The target was the bacterial arginine repressor.

Target sequence: MCFYAHSYIFIQSDRRSSVLRSRRLALLAQLLGEHRYSSQEELVRALARTGAAVTQATLSRDLRSLGVGKRPDASGHPVYELPGPAIESLDRERQMLDLKTFVNEVRVAQNLVVVKTPPGHGSAVARAIDLMDFTGAVGSVAGDDTVLVVTEDLSAARRFRRRLDGIAGSLAGSAK

Starting nanobody (VHH), numbered sequentially rather than by an antibody scheme: EVQLVESGGGLVQAGGSLRLSCVASGITLSNRILAWYRQPPGNERDWVATIFGSLSFYADSVKGRFTVSRDNAKNTLYLQMNSLEPEDTATYYCWDFAKEIWGQGTLVTVSS

The two are predicted to dock like this:
């Protein structure tokens, strides 16, 4: 499975301030899922080590936005814990953004769906498609600008296309 | 003119094997999305397998028994069918996604 770095979408921070906040929140959620933290100072240091330095005021707002609270661990020590619904909501927001932003064209023939993307975005779109968890999808493969989705039959392929058009069409504004 | 011509069908006992071939003319099969479908008697055409590059996808009913492959030098798509069952009885078609063309089909009959 090749690769694409998604650093392209990070290039223009002043144009994309809501995207930058979304990326910071995703990083914070990742840290909370991978490590145990008992103070905001620990979290500020962890974010700084990853290049995402924030003030404690910003961190406090971020934690509140994610619904993060302190819960006792198995030993009774309070640690910060990200609730499961907040993790799912952040993944879904990224999924929707990638589908709305990078789906250029969709073609269906028989049970096969081919999705065209800008160069370098095939893997991000394929990952977003996998997160759709569409019933009737057998699998997908991504190239640099292309995702093939294989479905069980033509009916499934048409349903998949309608689902995808609803997401991508709402941002693209395409009447076609 | 683009044509796909299937061959290799026939009568085989359950548990047996067959290899189907699909020879293309008018197109080069490399780097194309290609598939096999089958139509059982009296039924609709069902998807069997798809190949794109080095990756292959299979219907659940044939996984582990069938293998799709491509020989670019011979411009030929293959379907190796092992452990055949009576339910595999069908006319098998190859198909090209980009041109949306079908071959004429080759009949496979699996007797019990």
């Amino acid at each position: 499975m090749c690769f694409y770095a998604h650093s392209y979408i990070f290039i223009q921070s002043d144009r994309r301030s809501s995207v930058l906040r979304s990326r910071r929140l995703a990083l914070l959620a990742q840290l909370l899922g991978e490590h145990r933290y008992s103070s905001q100072e620990e979290l500020v240091r962890a974010l700084a080590r990853t290049g995402a330095a924030v003030t404690q005021a910003t961190l406090s707002r971020d934690l509140r936005s994610l619904g993060v609270g302190k819960r006792p661990d198995a030993s009774g020590h309070p640690v910060y814990e990200l609730p499961g619904p907040a993790i799912e909501s952040l993944d879904r927001e990224r999924q929707m953004l990638d589908l709305k932003t990078f789906v250029n064209e969709v073609r269906v023939a028989q049970n096969l769906v081919v999705v065209k993307t800008p160069p370098g975005h095939g893997s991000a779109v394929a990952r977003a498609i996998d997160l759709m968890d569409f019933t009737g999808a057998v699998g997908s493969v991504a190239g640099d600008d292309t995702v093939l989705v294989v479905t069980e039959d033509l009916s499934a392929a048409r349903r998949f296309r309608r689902r995808l058009d609803g997401i991508a069409g709402s941002l693209a504004g395409s009447a076609k | 003119e683009v044509q796909l011509v299937e061959s290799g069908g026939g009568l085989v006992q359950a548990g047996g094997s067959l290899r189907l071939s699909c020879v293309a003319s008018g197109i080069t099969l490399s780097n194309r999305i290609l598939a096999w479908y089958r139509q059982p008697p009296g039924n609709e055409r069902d998807w069997v397998a798809t190949i794109f590059g080095s990756l292959s996808f299979y219907a659940d009913s044939v996984k582990g028994r069938f293998t799709v492959s491509r020989d670019n030098a011979k411009n030929t798509l293959y379907l190796q069918m092992n452990s055949l069952e009576p339910e595999d009885t069908a006319t098998y078609y190859c198909w090209d996604f980009a041109k949306e063309i079908w071959g004429q089909g080759t009949l496979v009959t699996v007797s019990s």

All structures and outcomes were computed rather than measured, with each effect inferred by comparing predicted interfaces.

## Mutant 1: A98S

The A98S mutant was predicted to bind far worse than the starting design, which served as the first reference. In the binder's CDR3, A98 had formed a backbone hydrogen bond to target R107, whereas the serine mutant could not be placed on the target with confidence. Serine can make the same backbone bond, so this contact did not explain why adding one hydroxyl group was so costly.

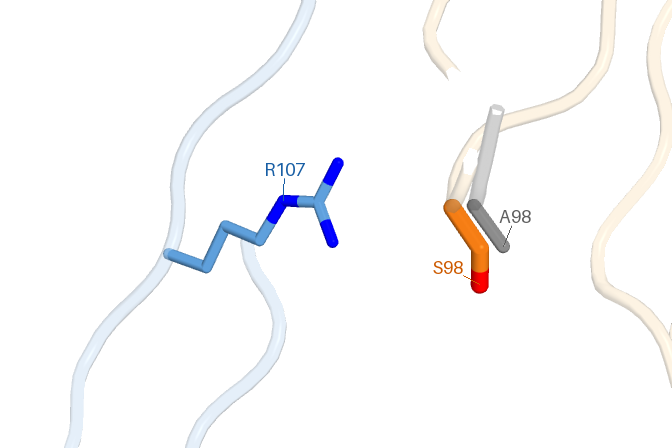
The A98S mutation beside target R107, with the old side chain in gray, the new one in orange and the target in blue. In every panel, a dashed line is a polar contact in that particular model; some don't hold up in repeat predictions, and the text doesn't count them.

## Mutant 2: F97W

Predicted affinity was also much lower with F97W. F97, in CDR3, had packed against target R107, A109, L112 and V114 and made a backbone hydrogen bond to R107. With tryptophan, no reliable binding pose emerged. The larger, two-ring indole may have been too bulky for a site that accommodated a single phenyl ring.

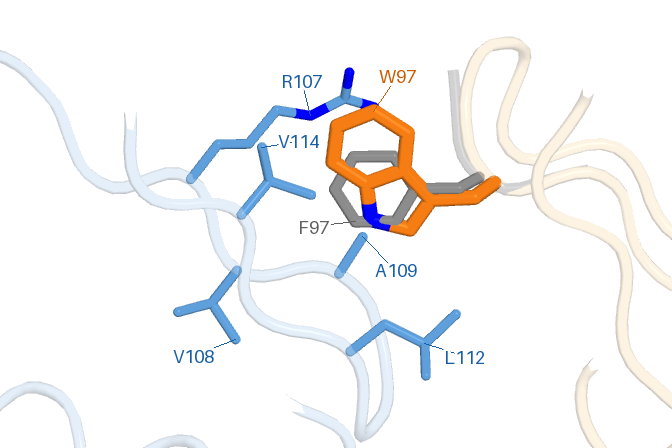
F97W with target R107, V108, A109, L112 and V114.

## Mutant 3: I33L/F97W

The double mutant I33L/F97W was predicted to bind much worse than the reference. I33, in CDR1, had rested against target L148, while F97 covered the patch around target A109 and V114. The new complex was too uncertain for contacts to be assigned. Leucine thus failed to rescue F97W, but its own effect could not be judged, because the tryptophan alone had already caused a large loss.

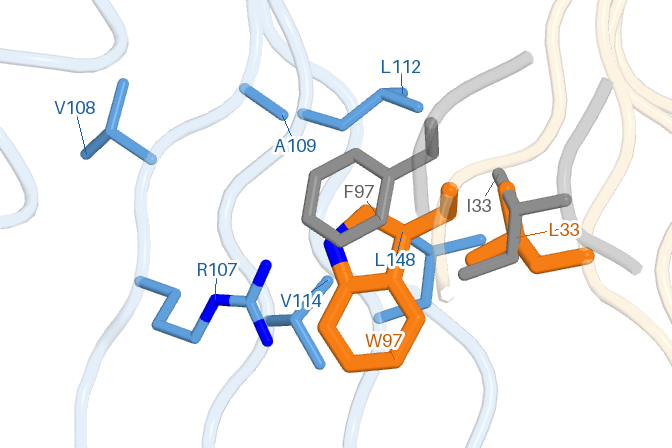
I33L/F97W with target R107, A109, L112, V114 and L148.

## Mutant 4: F57T/F97D

F57T/F97D lowered predicted affinity sharply. F57, in CDR2, had lain across target G139, S140, V141 and V150, and F97 had occupied the largely nonpolar patch beside target R107. Without the two rings, the binder had no dependable pose. Aspartate could in principle pair with arginine, but any such benefit was probably outweighed by lost hydrophobic packing. The contributions of the two mutations were not separated.

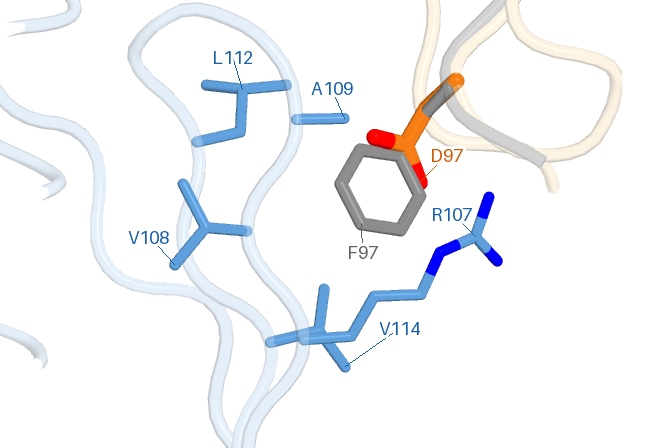
F97D, overlaid on the reference pose, with target R107, A109, L112 and V114.

## Mutant 5: F52L/Y58G

F52L/Y58G, both in CDR2, left predicted affinity about the same and was not retained. F52 had contacted target V141 and L148, whereas L52 met T146 instead. Y58 had only grazed target V138, and glycine made no persistent contact.

Nearby packing was also rearranged. Binder I33 moved from target L148 to V114, binder T50 moved from target L112 to L148, and binder W47 lost target V138. These gains and losses may have roughly cancelled.

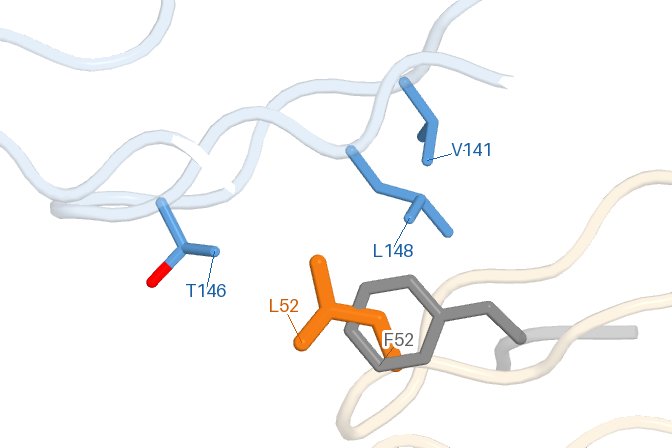
F52L with target V141, T146 and L148.

## Mutant 6: F52W

The F52W mutant was predicted to bind better and became the reference. Tryptophan preserved the contacts of phenylalanine with target V141 and L148 and added A142 and T146. The gain probably arose because the broader ring covered more of these target strands without giving up existing packing. The same substitution had been very unfavorable at binder position 97, so the value of a larger aromatic group depended on its surroundings.

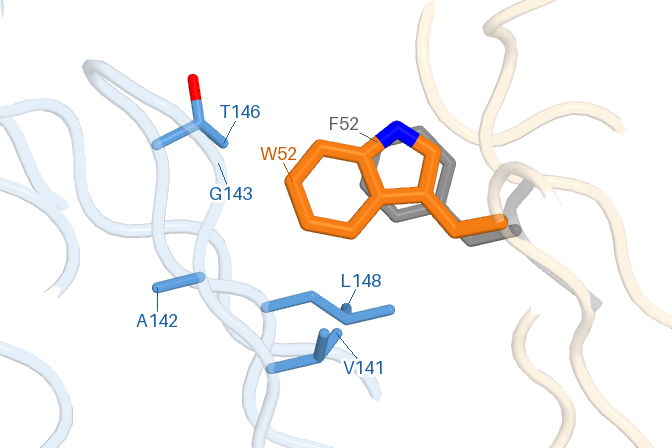
F52W with target V141, A142, G143, T146 and L148.

## Mutant 7: W95V

Against the new reference, W95V gave a far lower predicted affinity. W95, in CDR3, had packed against target A109, Q110 and L112, and the valine mutant could not be docked convincingly. Valine is hydrophobic but short, and it probably could not span the target loop and flanking strand residues that the flat indole had covered.

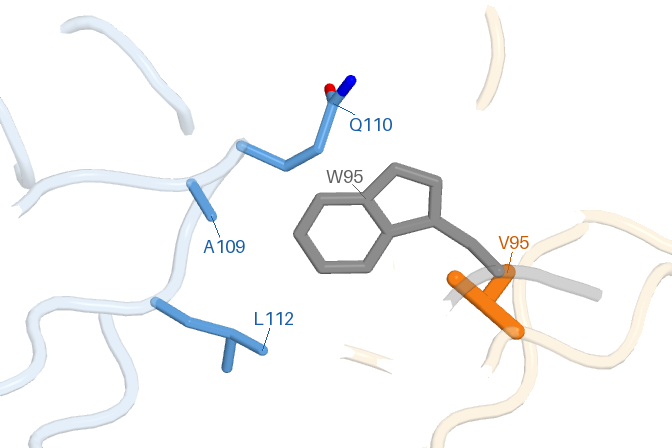
W95V with target A109, Q110 and L112.

## Mutant 8: F97L

F97L was predicted to bind far worse. Leucine retained the packing against target L112 and V114, but lost that against R107 and A109, together with the backbone hydrogen bond to R107. Elsewhere in CDR3, A98 lost its own backbone bond to target R107, and E100 no longer touched target A109. Hydrophobicity alone therefore seemed insufficient at position 97, where a flat ring may have been needed to reach across the patch to R107.

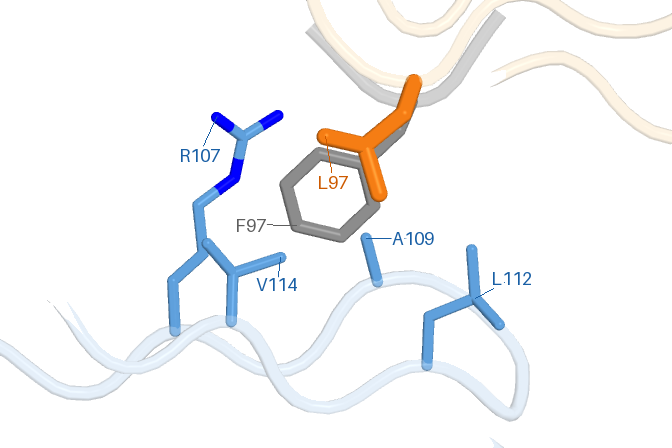
F97L with target R107, A109, L112 and V114.

## Mutant 9: I33V/A98I

Predicted affinity fell steeply with I33V/A98I. In the reference, I33 touched target L148 and the A98 backbone bonded to target R107, but the mutant yielded no trustworthy complex for comparison. Shortening residue 33 may have loosened its packing, or the bulkier residue 98 may have disturbed CDR3. Neither mutation was examined alone.

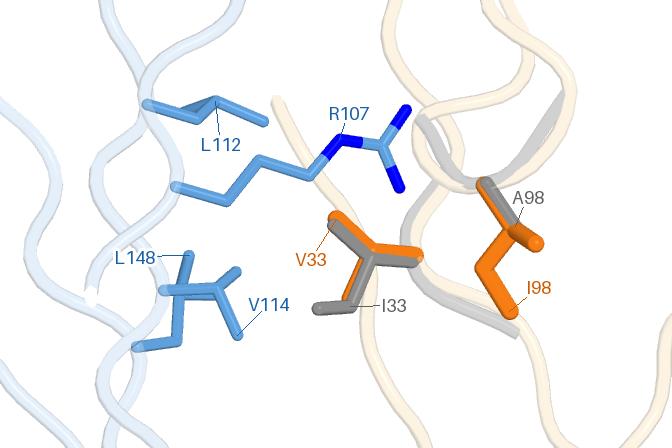
I33V/A98I, overlaid on the reference pose, with target R107, L112, V114 and L148.

## Mutant 10: T50I/G53Q

T50I/G53Q raised predicted affinity, and both CDR2 mutations were carried forward alongside F52W. T50 had packed against target L112, and isoleucine reached both L112 and V150. Residue 53 made no lasting target contact as either glycine or glutamine. In the binder framework, W47 gained a hydrogen bond to the backbone of target E152.

A fully nonpolar side chain plausibly suited the two aliphatic target residues better than threonine did, although an indirect contribution from Q53 could not be excluded.

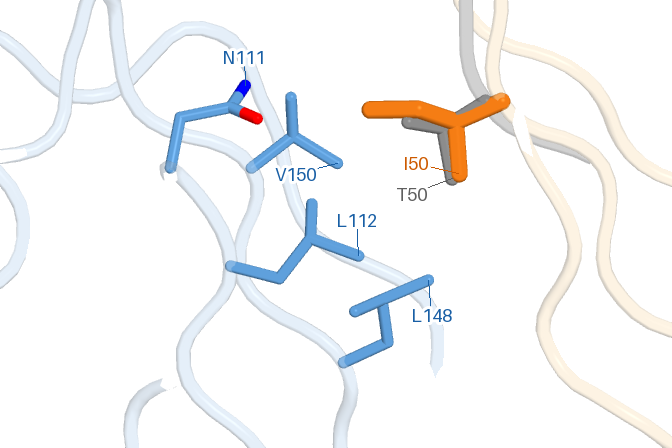
T50I with target N111, L112, L148 and V150.

## Mutant 11: I33T

The I33T mutant was predicted to bind much worse than the updated reference. Isoleucine had made a nonpolar contact with target L148, and with threonine the binding mode became uncertain. Threonine keeps the beta branch but is smaller and bears a hydroxyl group, which probably matched the leucine poorly. Position 33 thus mattered more than its modest footprint suggested.

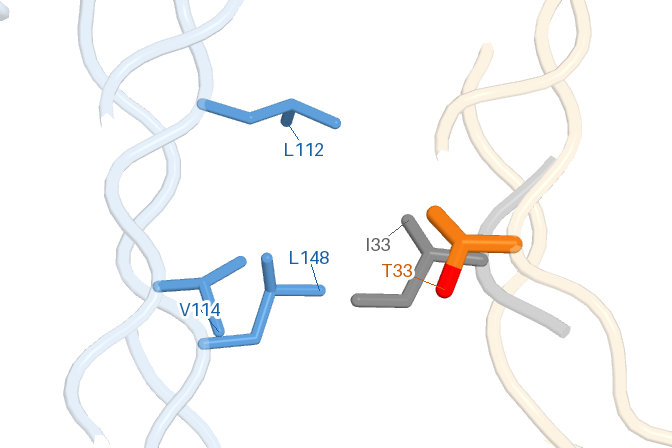
I33T with target L112, V114 and L148.

## Mutant 12: I33F/W95F

A large drop in predicted affinity followed I33F/W95F. The packing of I33 against target L148, and of W95 against target A109, Q110 and L112, gave way to a complex with no well-defined arrangement. Both positions remained hydrophobic, which pointed to size and shape as the likely problem. Phenylalanine may have been too large at position 33, too small at position 95, or both.

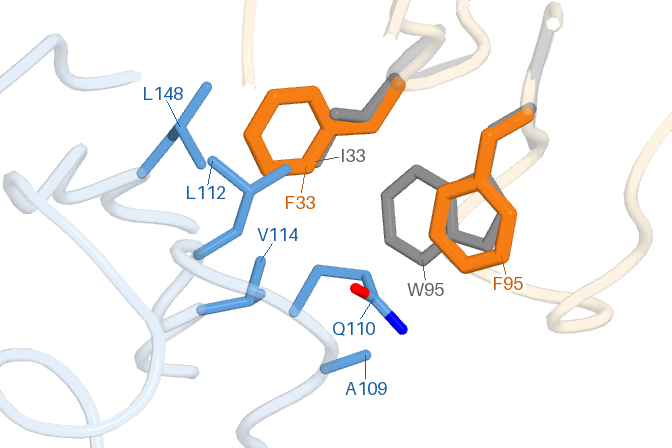
I33F/W95F, overlaid on the reference pose, with target A109, Q110, L112, V114 and L148.

## Mutant 13: E100A

E100A made essentially no difference to predicted affinity, and the reference was kept. E100, in CDR3, had formed a salt bridge with target R107 and packed against target A109, whereas alanine only brushed R107. The charge pair therefore appeared dispensable, perhaps because the attraction in a surface salt bridge is often offset by the cost of removing water from the charged groups.

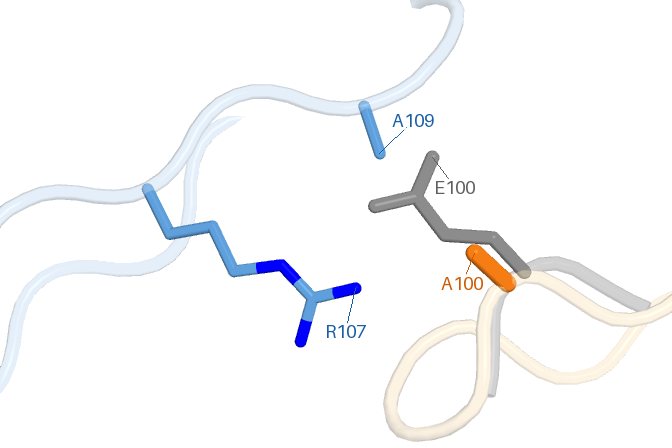
E100A with target R107 and A109.

## Mutant 14: I50V/L55N

I50V/L55N was predicted to bind better and replaced the reference. Both CDR2 positions kept their partners: V50 packed against target L112 and V150, as isoleucine had, and N55 against target V141, as leucine had. The new contact lay elsewhere, between binder W52 and target G143.

The substitutions may have allowed the tryptophan to settle closer to this target loop, but the contacts did not reveal which mutation was responsible.

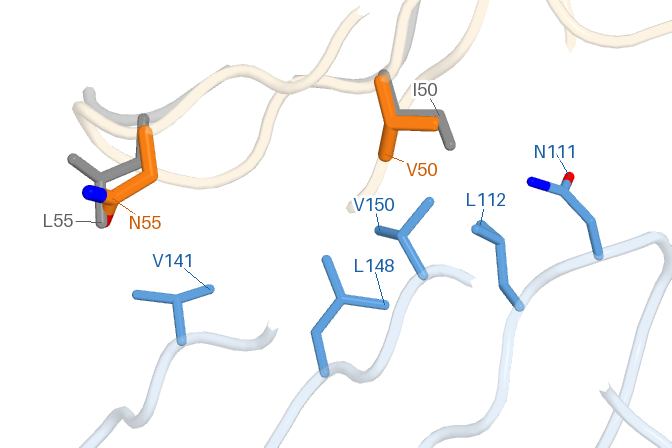
I50V/L55N with target N111, L112, V141, L148 and V150.

## Mutant 15: F97Y

Predicted affinity was about level with the reference for F97Y, which was not adopted. Tyrosine kept the packing against target R107, A109 and V114 but lost L112, and a hydrogen bond to R107 took the place of the earlier backbone bond. Binder A98 lost its backbone bond to target R107, and binder E100 its contact with target A109.

Those last two losses had also accompanied F97L, so they were unlikely to explain that mutant's decline by themselves. A single aromatic ring lying against target R107 and A109 seemed the more important feature.

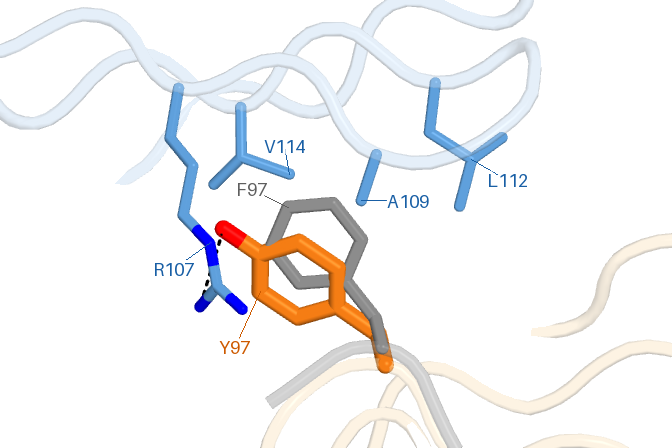
F97Y with target R107, A109, L112 and V114.

## Mutant 16: W95R/A98P

With W95R/A98P, the nanobody was predicted to bind far worse. R95 scarcely reached target A109, where tryptophan had covered A109, Q110 and L112. P98 made only glancing contact with target R107 in place of the backbone hydrogen bond. Target R107 also lost its backbone bond from F97 and its salt bridge with E100, and binder W47 lost its bond to target E152.

Proline lacks an amide hydrogen and constrains the backbone, while arginine brings a charge to a largely nonpolar site. Either could have unsettled CDR3.

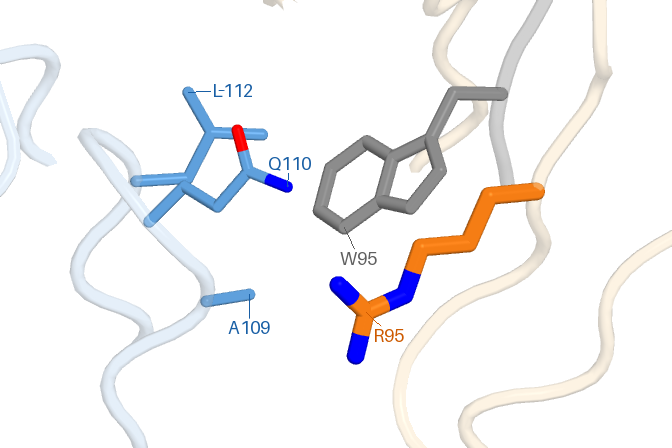
W95R with target A109, Q110 and L112.

## Mutant 17: I33R

I33R greatly reduced predicted affinity. Where isoleucine had packed against target L148, arginine left the binder without a credible pose. A long, charged side chain was probably difficult to bury against this hydrophobic surface. Together with I33T, the result suggested a need for a nonpolar residue at position 33.

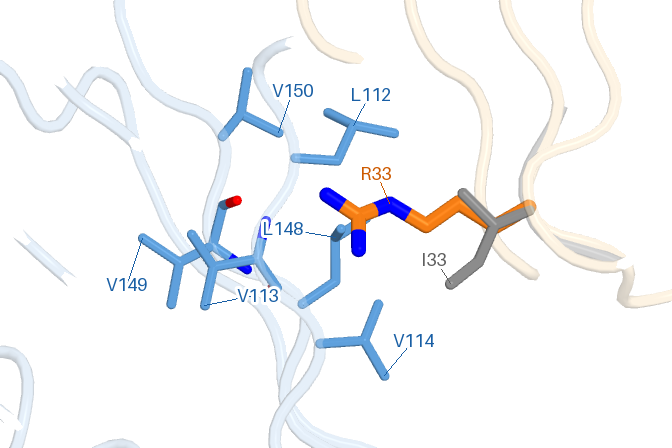
I33R, overlaid on the reference pose, with target L112, V114, L148 and V150.

## Mutant 18: N55A/A98V

The N55A/A98V mutant was predicted to bind about as well as the reference and was not carried forward. A55 still touched target V141, and V98 preserved the backbone hydrogen bond to target R107, although binder W52 lost target G143. Asparagine therefore did not appear essential at position 55. The tolerance of valine in this background also argued against size alone as the reason for the earlier loss with A98S.

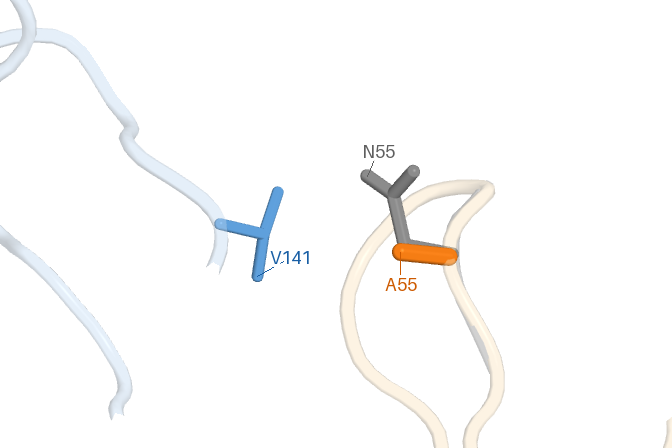
N55A beside target V141.

## The final design and the preferences of the target

The best design was mutant 14, which carried T50V/F52W/G53Q/L55N relative to the starting nanobody. It was predicted to bind far better than the start, and its interface was modelled with confidence.

Final sequence: EVQLVESGGGLVQAGGSLRLSCVASGITLSNRILAWYRQPPGNERDWVAVIWQSNSFYADSVKGRFTVSRDNAKNTLYLQMNSLEPEDTATYYCWDFAKEIWGQGTLVTVSS

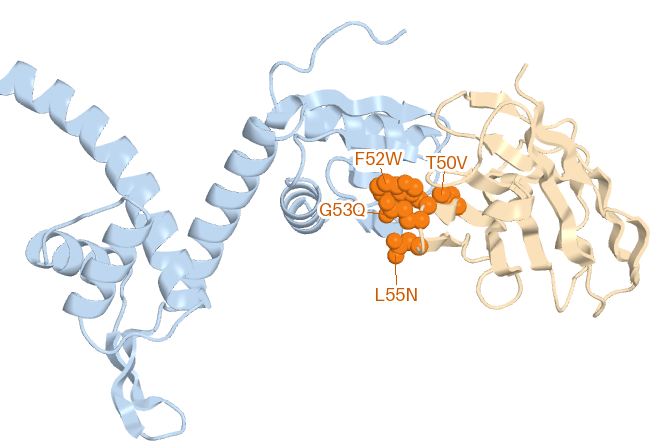
The whole final complex, with the target in pale blue, the binder in pale orange and the side chains that differ from the start as orange spheres.

The predictions favored a binder that covered the target's hydrophobic strands with well-fitted aromatic and aliphatic side chains. In CDR3, this meant tryptophan at position 95 against target A109, Q110 and L112, and phenylalanine or tyrosine at position 97 against target R107, A109 and V114. In CDR1, it meant isoleucine at position 33 against target L148. Binder F57 lay over target G139 to V141, and framework residues Y37, W47 and W102 engaged the target loop at Q110 and N111, although none of these was varied individually.

The predicted gains all came from CDR2, with tryptophan at position 52 and, as part of double mutants, isoleucine or valine at position 50 facing target L112 and V150. Binder position 55 accepted varied side chains, position 98 accommodated alanine or valine, and position 100 did not need a charge. The predictions disfavored polar or charged residues at position 33, a small side chain at position 95, serine at position 98, and either an aliphatic side chain or a two-ring aromatic at position 97.